Designing a minibinder against an EthD domain-containing protein

Our target is an EthD domain-containing protein from Nocardiaceae: MEQGILYVTSRPSSREREAEYNEWYGLHLREVCAIPGFTGARRFAPVQDDGPYVAVYDIEAEDITEALAGLYAATAKEGQMQLSDSMQMDPPPTIRLLRLCGTHAVNR

Our starting binder has 91 residues: QEEEEEEEEEERKAFKARLETFAKFLRRLGLPELAESMDFDDFKDMADFAEFMVKKISGYGEEMFEFLLSVLFFFLFSFFLKLKKKKKKKR

The two are predicted to dock like this:
């Protein structure tokens, strides 16, 4: 079993569509977590006004690259993923796959 | 039977044209070897292709993998968003 994350940065298409983008992204998180190997998701809004949003998806699978391949396959199936043009695609989101390599919990 | 064969051939030709568009894009990006590795006859549909591509590009270094994941996502997402718009107009 491997553990990792998919780290995704993206932006709304415009300031006017930011609410639509965030509403859509709430549904999108659920759809991604329905893909085998994706076990949870968190989204982060930028602290600075001009920063991107970040989605972090937790992955647990025998091969986290295979889990990512499954997500891309699902994206490529007509009707399986809800799509929205409220997310900026020029430039497209940045997408990184990372393996867990350490942990620490604060004991108070 | 002959009509089914013609419909399958047209669908197959359209699918190959979509993949050729992506391959042309890869060549413009300076990645002809990746474009040439795509054997259109081996892919059942776009989902099968997407799965293959993620595995194929995972063999690159970190920066190229990240970049190609974004490029592939752009191709898939933009394309199916266009299909969604077509369905809306069929009302």

Let's look at the site. A target helix presents L68, A69, Y72, A73 and A76, with E66 near one end. Beside it runs a strand carrying I95, R96 and L97, while loops supply E78, L83, M87, M89, P92 and P93. The binder covers this largely hydrophobic surface with its third and fourth helices.

Every structure and change in binding here is computed, not measured. We compare each mutant with the parent, meaning the best design so far.

1. A note on A47S/F79Y/F80R: predicted binding goes up, and this mutant becomes the parent. On helix 3, S47 adds a hydrogen bond to the backbone of target A73. On helix 4, Y79 only grazes the target, while R80 bonds to the backbone of target T75, K77, E78 and M81, as a phenylalanine side chain cannot. These bonds may help, but the substitutions arrive together, so we cannot assign credit.

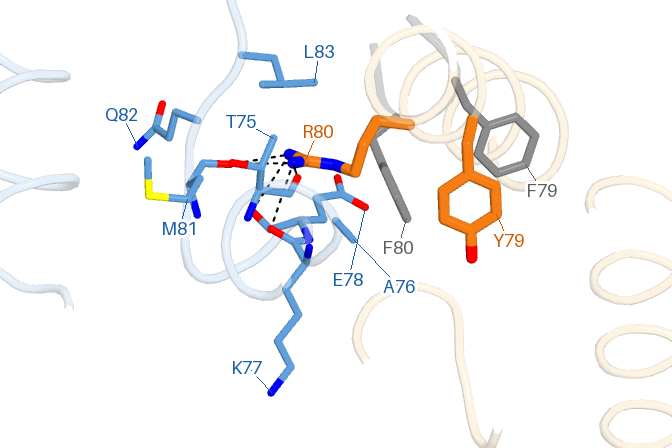
F80R and F79Y near target T75 to E78 and M81 to L83, with old side chains gray, new ones orange and target residues blue. Only one of the repeated predictions is pictured each time, with dashes for its possible hydrogen bonds; only those that persist from model to model count as bonds in the text.

2. For E66I/L69K/F77H, the binding outlook is likely neutral, so the parent stays. I66 gives up a salt bridge to target R96, and K69 loses packing against target L68 and Y72. New hydrogen bonds may compensate: K69 reaches the backbone of target I95, and H77 that of target S84.

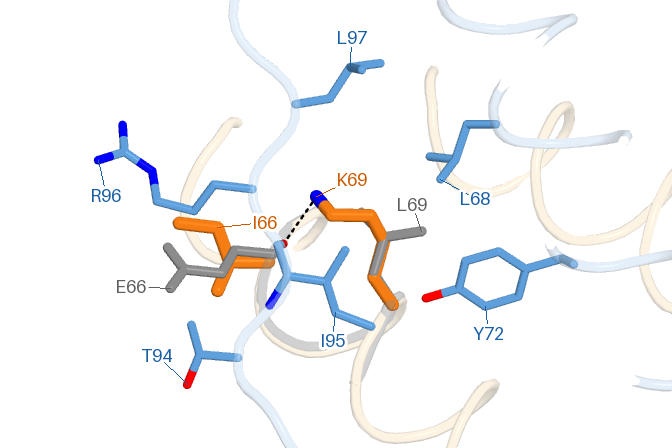
L69K and E66I beside target L68, Y72, I95 and R96.

3. The model suggests that V54I/F74M/R80L leaves affinity about where it was. I54 and M74 keep the same hydrophobic partners. L80 rests against target E78 and L83 without any of arginine's hydrogen bonds, a hint that those bonds are dispensable. We keep the parent.

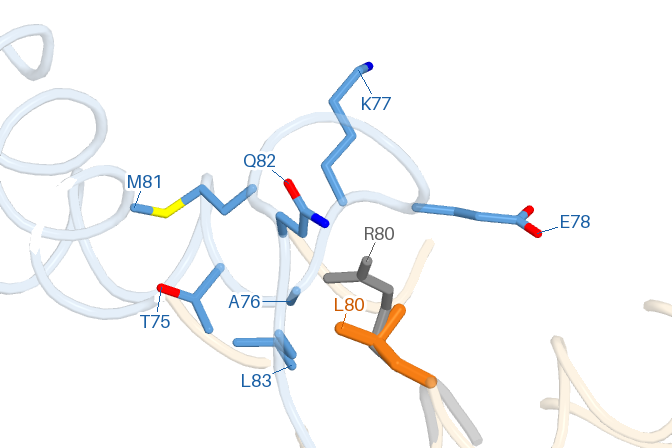
R80L among target T75 to E78 and M81 to L83.

4. A50R/R80Q/L83M appears highly detrimental to predicted binding, and we drop it. The model cannot place this mutant reliably, so we have no new contacts to read. In the parent, little A50 sits against target Y72, and a long, charged arginine may not fit there.

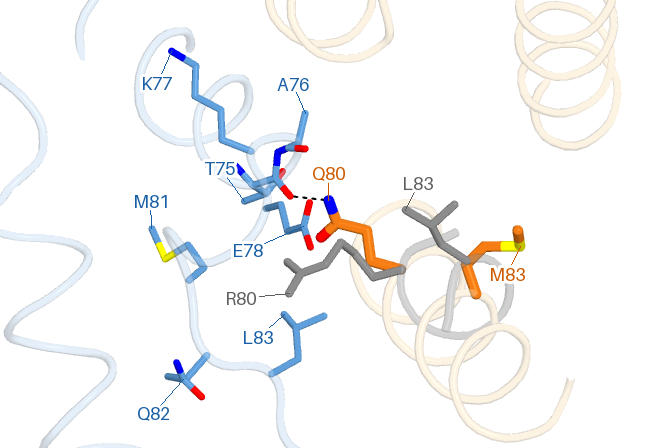
Binder substitutions R80Q and L83M with target A76, E78 and L83.

5. When you put S47Y/V54L/R80Y into the binder, predicted affinity falls sharply. Y47 loses serine's bond to target A73, although L54 keeps its partners and Y80 bonds to the backbone of target A76. Binder E51 and K55 both lose their packing on target A69, suggesting that added bulk lifts helix 3. The parent stands.

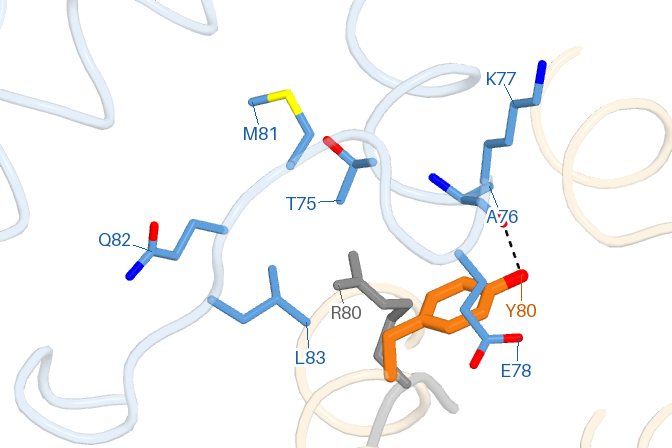
R80Y near target T75, A76, E78 and L83.

6. Given E66I/F74G/L76H, the binder will likely bind much worse, so we set this mutant aside. I66 trades target R96 for L68 and L97, G74 surrenders most of the packing on target M89 and P92, and H76 bonds to target Y72. The whole binder shifts, and its M46 and S47 lose contacts with the target helix. Since E66I is tolerated in mutant 2, the other two are likelier causes.

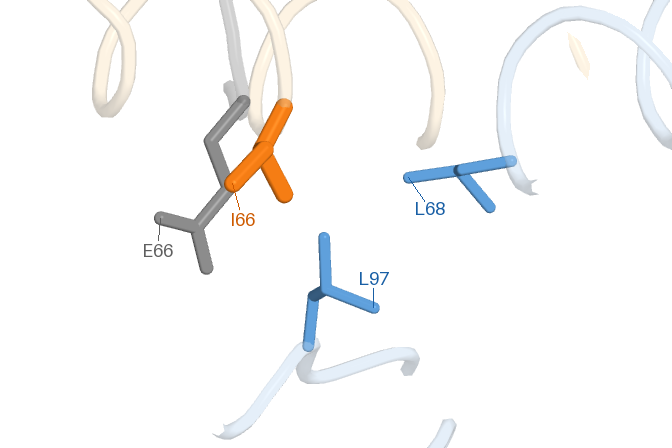
E66I near target L68 and L97, with the old binder laid onto the new pose.

7. A note on S47F/F74I/F77Y: predicted binding goes down, and the parent stays. F47 loses the hydrogen bond to target A73, I74 lets go of target M89, and Y77 gains a bond to the backbone of target S84. An aromatic residue at binder position 47 again accompanies a loss, though never in isolation.

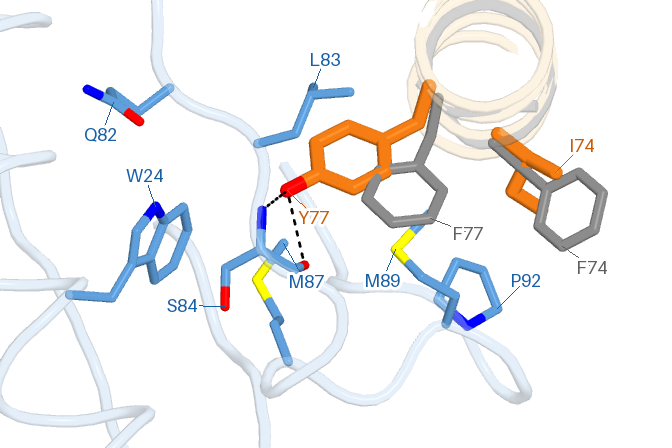
F77Y and F74I with target L83, S84, M87, M89 and P92.

8. For K55R/E62Y/E66S, the binding outlook is likely neutral. R55 preserves the salt bridge to target E66. Two salt bridges to target R96 disappear, but Y62 hydrogen-bonds to it, binder E63 supplies a replacement bridge, and S66 reaches the backbone of target I95. It looks like an even exchange, and we keep the parent.

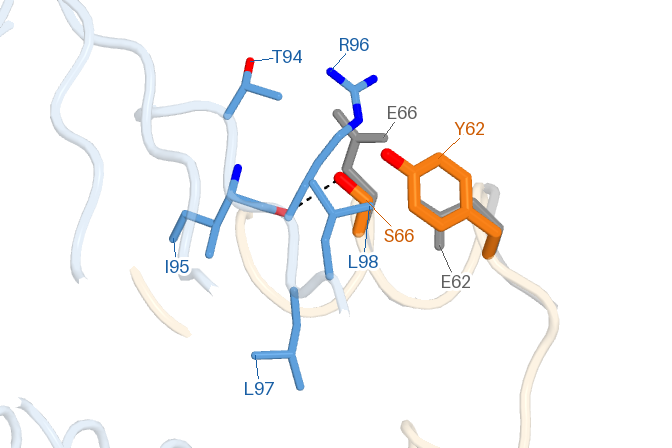
E66S and E62Y along target T94 to L98.

9. The model suggests that K16R/E62Q/R80I leaves affinity essentially unchanged, so the parent remains. Position 16, on helix 1, has no lasting contact with the target. Q62 loses its salt bridge to target R96, and I80 lies against target A76 and L83 without hydrogen bonds. Neither polar interaction seems essential.

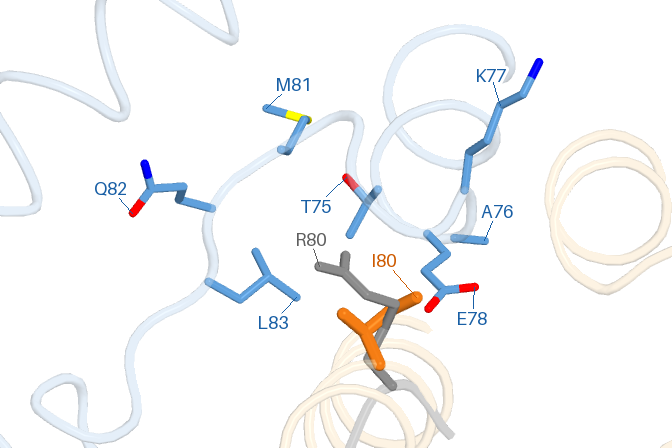
R80I beside target A76, E78 and L83.

10. A50F/V54M/K55S appears strongly detrimental to modelled binding, and we discard it. F50 and M54 put more bulk against target Y72, while binder L69 loses its packing on that ring. S55 also gives up the salt bridge to target E66. Crowding under helix 3 is plausible, but we cannot separate it from the lost charge pair.

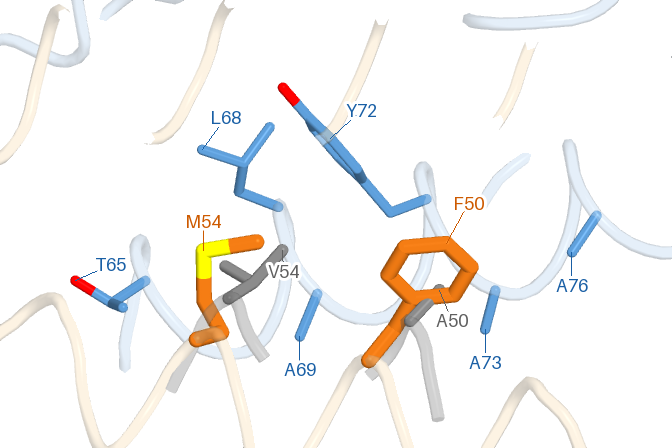
V54M and A50F facing target L68, A69, Y72 and A76.

11. When you put S70A/F77W/R80I into the binder, predicted affinity holds. A70 lacks the hydroxyl that bonds to the backbone of target P93, and I80 sheds arginine's bonds. The larger W77 reaches target W24 and M87, perhaps making up the difference. The parent is unchanged.

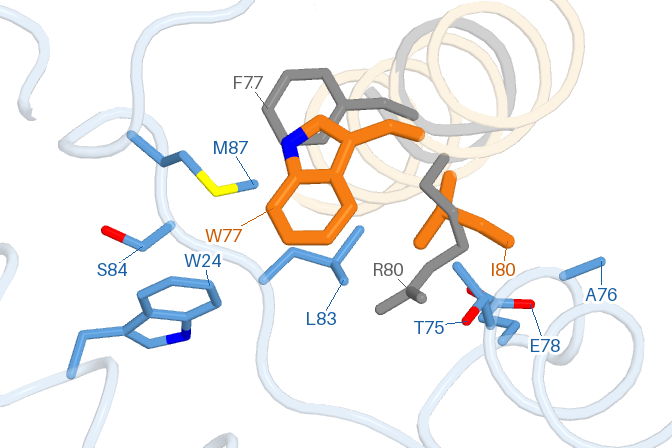
R80I and F77W with target W24, A76, L83 and M87.

12. Given F74V/F77Q/R80K, the binder will likely bind no differently, so we keep the parent. V74 still touches target M89 and P92, and K80, another long, positive donor, retains most of arginine's bonds. Q77 keeps only target M89, suggesting that broad aromatic packing at this binder position is optional.

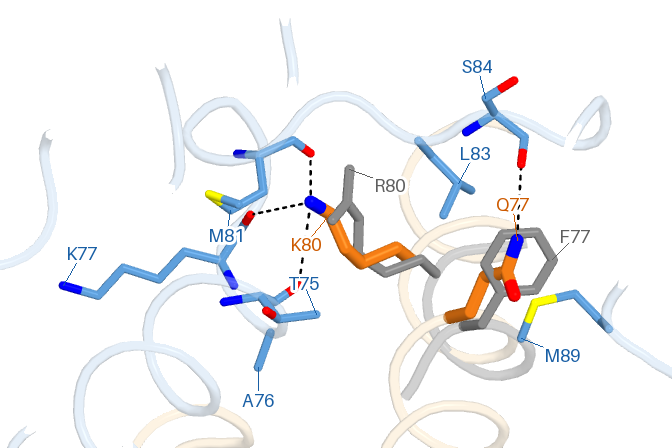
R80K and F77Q near target T75, K77, M81, L83 and M89.

13. A note on L72V/F74E/R80E: predicted binding stays put, as does the parent. Binder V72 still meets target Y72, and E74 lies against target M89 and P92, presumably through its carbon chain. E80 retains only target L83. Even a charge reversal seems tolerable at this edge.

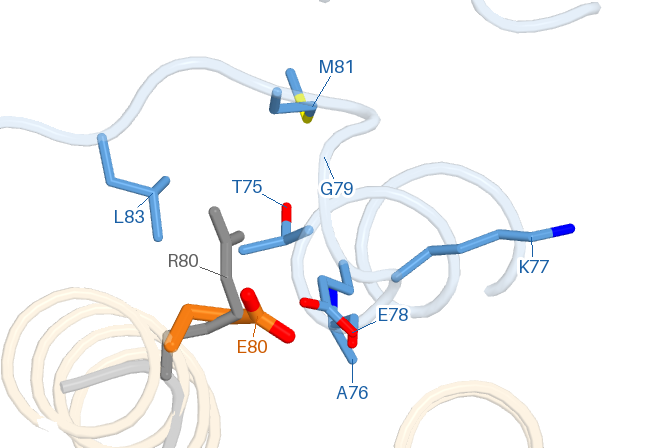
R80E beside target K77, E78 and L83.

14. For F65A/E66S/R80Q, the binding outlook is likely neutral, and the parent stays. A65 loses target L97, S66 swaps its salt bridge for a bond to the backbone of target I95, and Q80 bonds to that of target A76. Tolerance of R80Q here strengthens our suspicion of A50R in mutant 4.

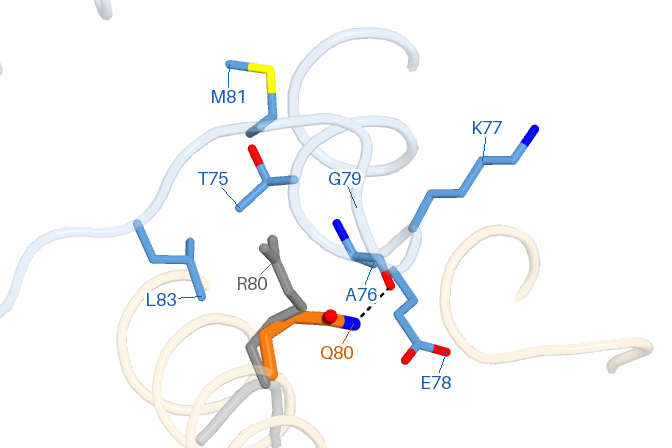
R80Q with target A76, E78 and L83.

15. The model suggests that F22M/F74Y/L76V leaves affinity higher than before, making this the new parent. Binder position 76 moves its contact from target Y72 to T75 and A76, while Y74 keeps a ring against target M89 and P92. Binder F77 gains target W24 and binder L81 gains target L83, although R80 loses hydrogen bonds. The smaller valine may let helix 4 settle better, but Y74 could contribute too, as could M22, away from the interface on helix 1.

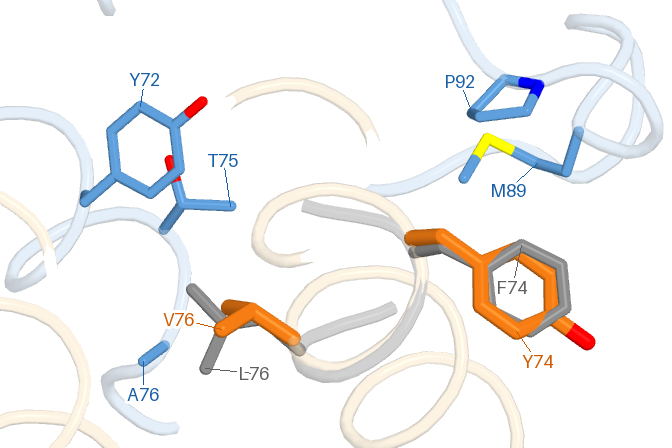
L76V and F74Y with target Y72, T75, A76, M89 and P92.

16. E9K/E51G/F77Q appears inconsequential for predicted binding and is not carried forward. K9, on helix 1, stays off the target. G51 removes a negative charge near target E66, but also most of the packing on target A69. Q77 again keeps only target M89. Reduced repulsion might offset the lost packing.

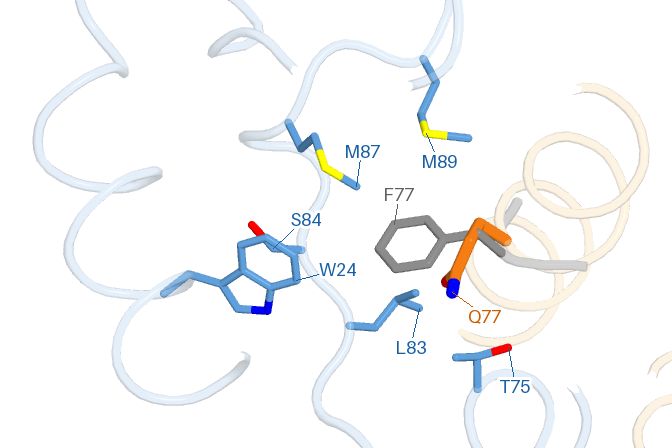
F77Q near target W24, L83, M87 and M89.

17. When you put S58L/Y74V/K87R into the binder, predicted affinity falls, so the parent stands. L58 presses on target T65, which serine only brushes. V74 keeps its partners, and R87 keeps the salt bridge to target E78. Binder K55 and F65 lose packing on target E66 and L97. Since V74 is tolerated in mutant 12, we might suspect bulk at 58, though losing tyrosine could also matter.

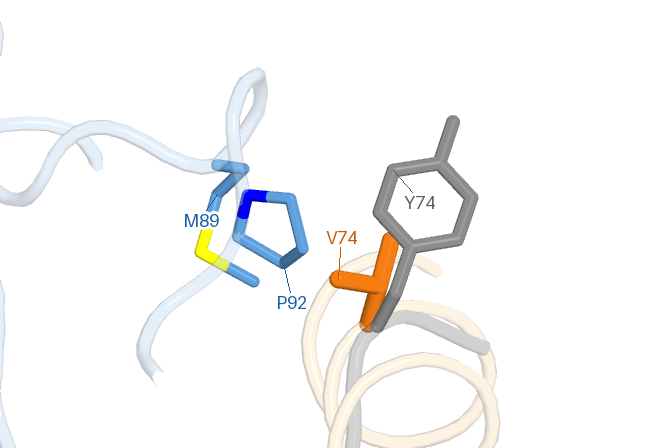
Y74V against target M89 and P92.

18. Given S58D/L69Y/F77M, the binder will likely bind far worse, and we keep the parent. D58 gains a hydrogen bond to target T65, but Y69 loses packing on target Y72, and M77 loses target W24 and M87. Binder E62 also loses its bridge to target R96, and binder F65 its contact with target L97. Tyrosine may be too wide at 69, where flexible lysine is tolerated, though position 58 is again suspect.

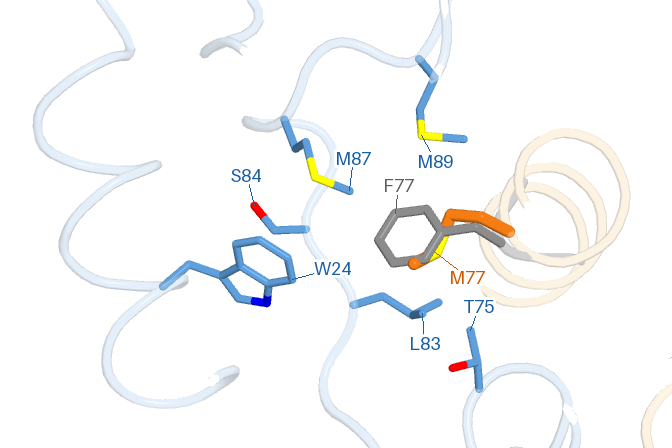
F77M among target W24, L83, M87 and M89.

19. A note on R28K/S70A/R80I: predicted binding stays level, and the parent remains. K28, on helix 1, makes no lasting target contact. A70 loses its bond to target P93, while I80 keeps target A76 and L83 but not E78. So the S70A/R80I pair seems tolerable even without the tryptophan of mutant 11.

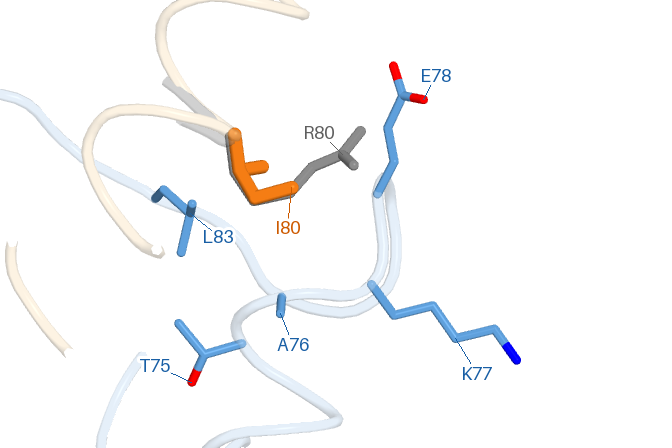
R80I with target T75 to E78 and L83.

The best predicted design is mutant 15, which carries F22M/A47S/F74Y/L76V/F79Y/F80R relative to the start: QEEEEEEEEEERKAFKARLETMAKFLRRLGLPELAESMDFDDFKDMSDFAEFMVKKISGYGEEMFEFLLSVLFYFVFSYRLKLKKKKKKKR

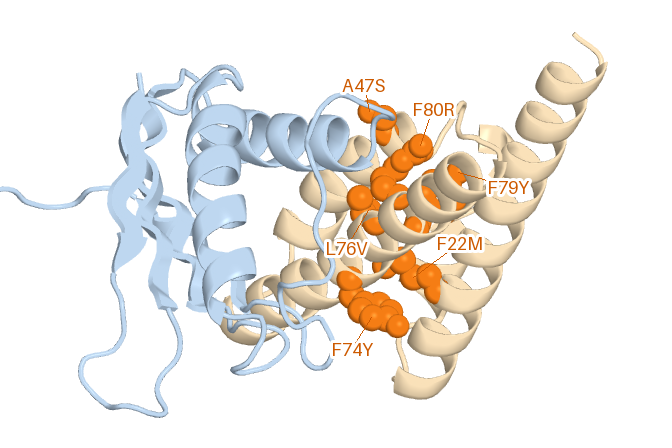
The final complex, with the target pale blue, the binder pale orange and side chains that differ from the start as orange spheres.

So what does this target want? Because the substitutions come in groups, our answer is an inference. The predictions favor a close hydrophobic fit around target Y72, supplied by binder A50, V54, L69, L72 and F73, the last of which is never varied. On helix 3, they favor small residues at 47, 50 and 58, valine or isoleucine at 54, and a positive charge at 55 facing target E66. On helix 4, they favor valine at 76 together with tyrosine at 74, over target M89 and P92.

The edges look more forgiving. Binder positions 62 and 66 can give up their salt bridges, 70 can lose its hydroxyl, 77 accepts histidine, tryptophan or glutamine, and 80 takes aliphatic, polar or charged side chains. The predictions disfavor combinations that put bulk on the contact face of helix 3, tyrosine at 69, or glycine at 74 with histidine at 76, even when they bring a new hydrogen bond.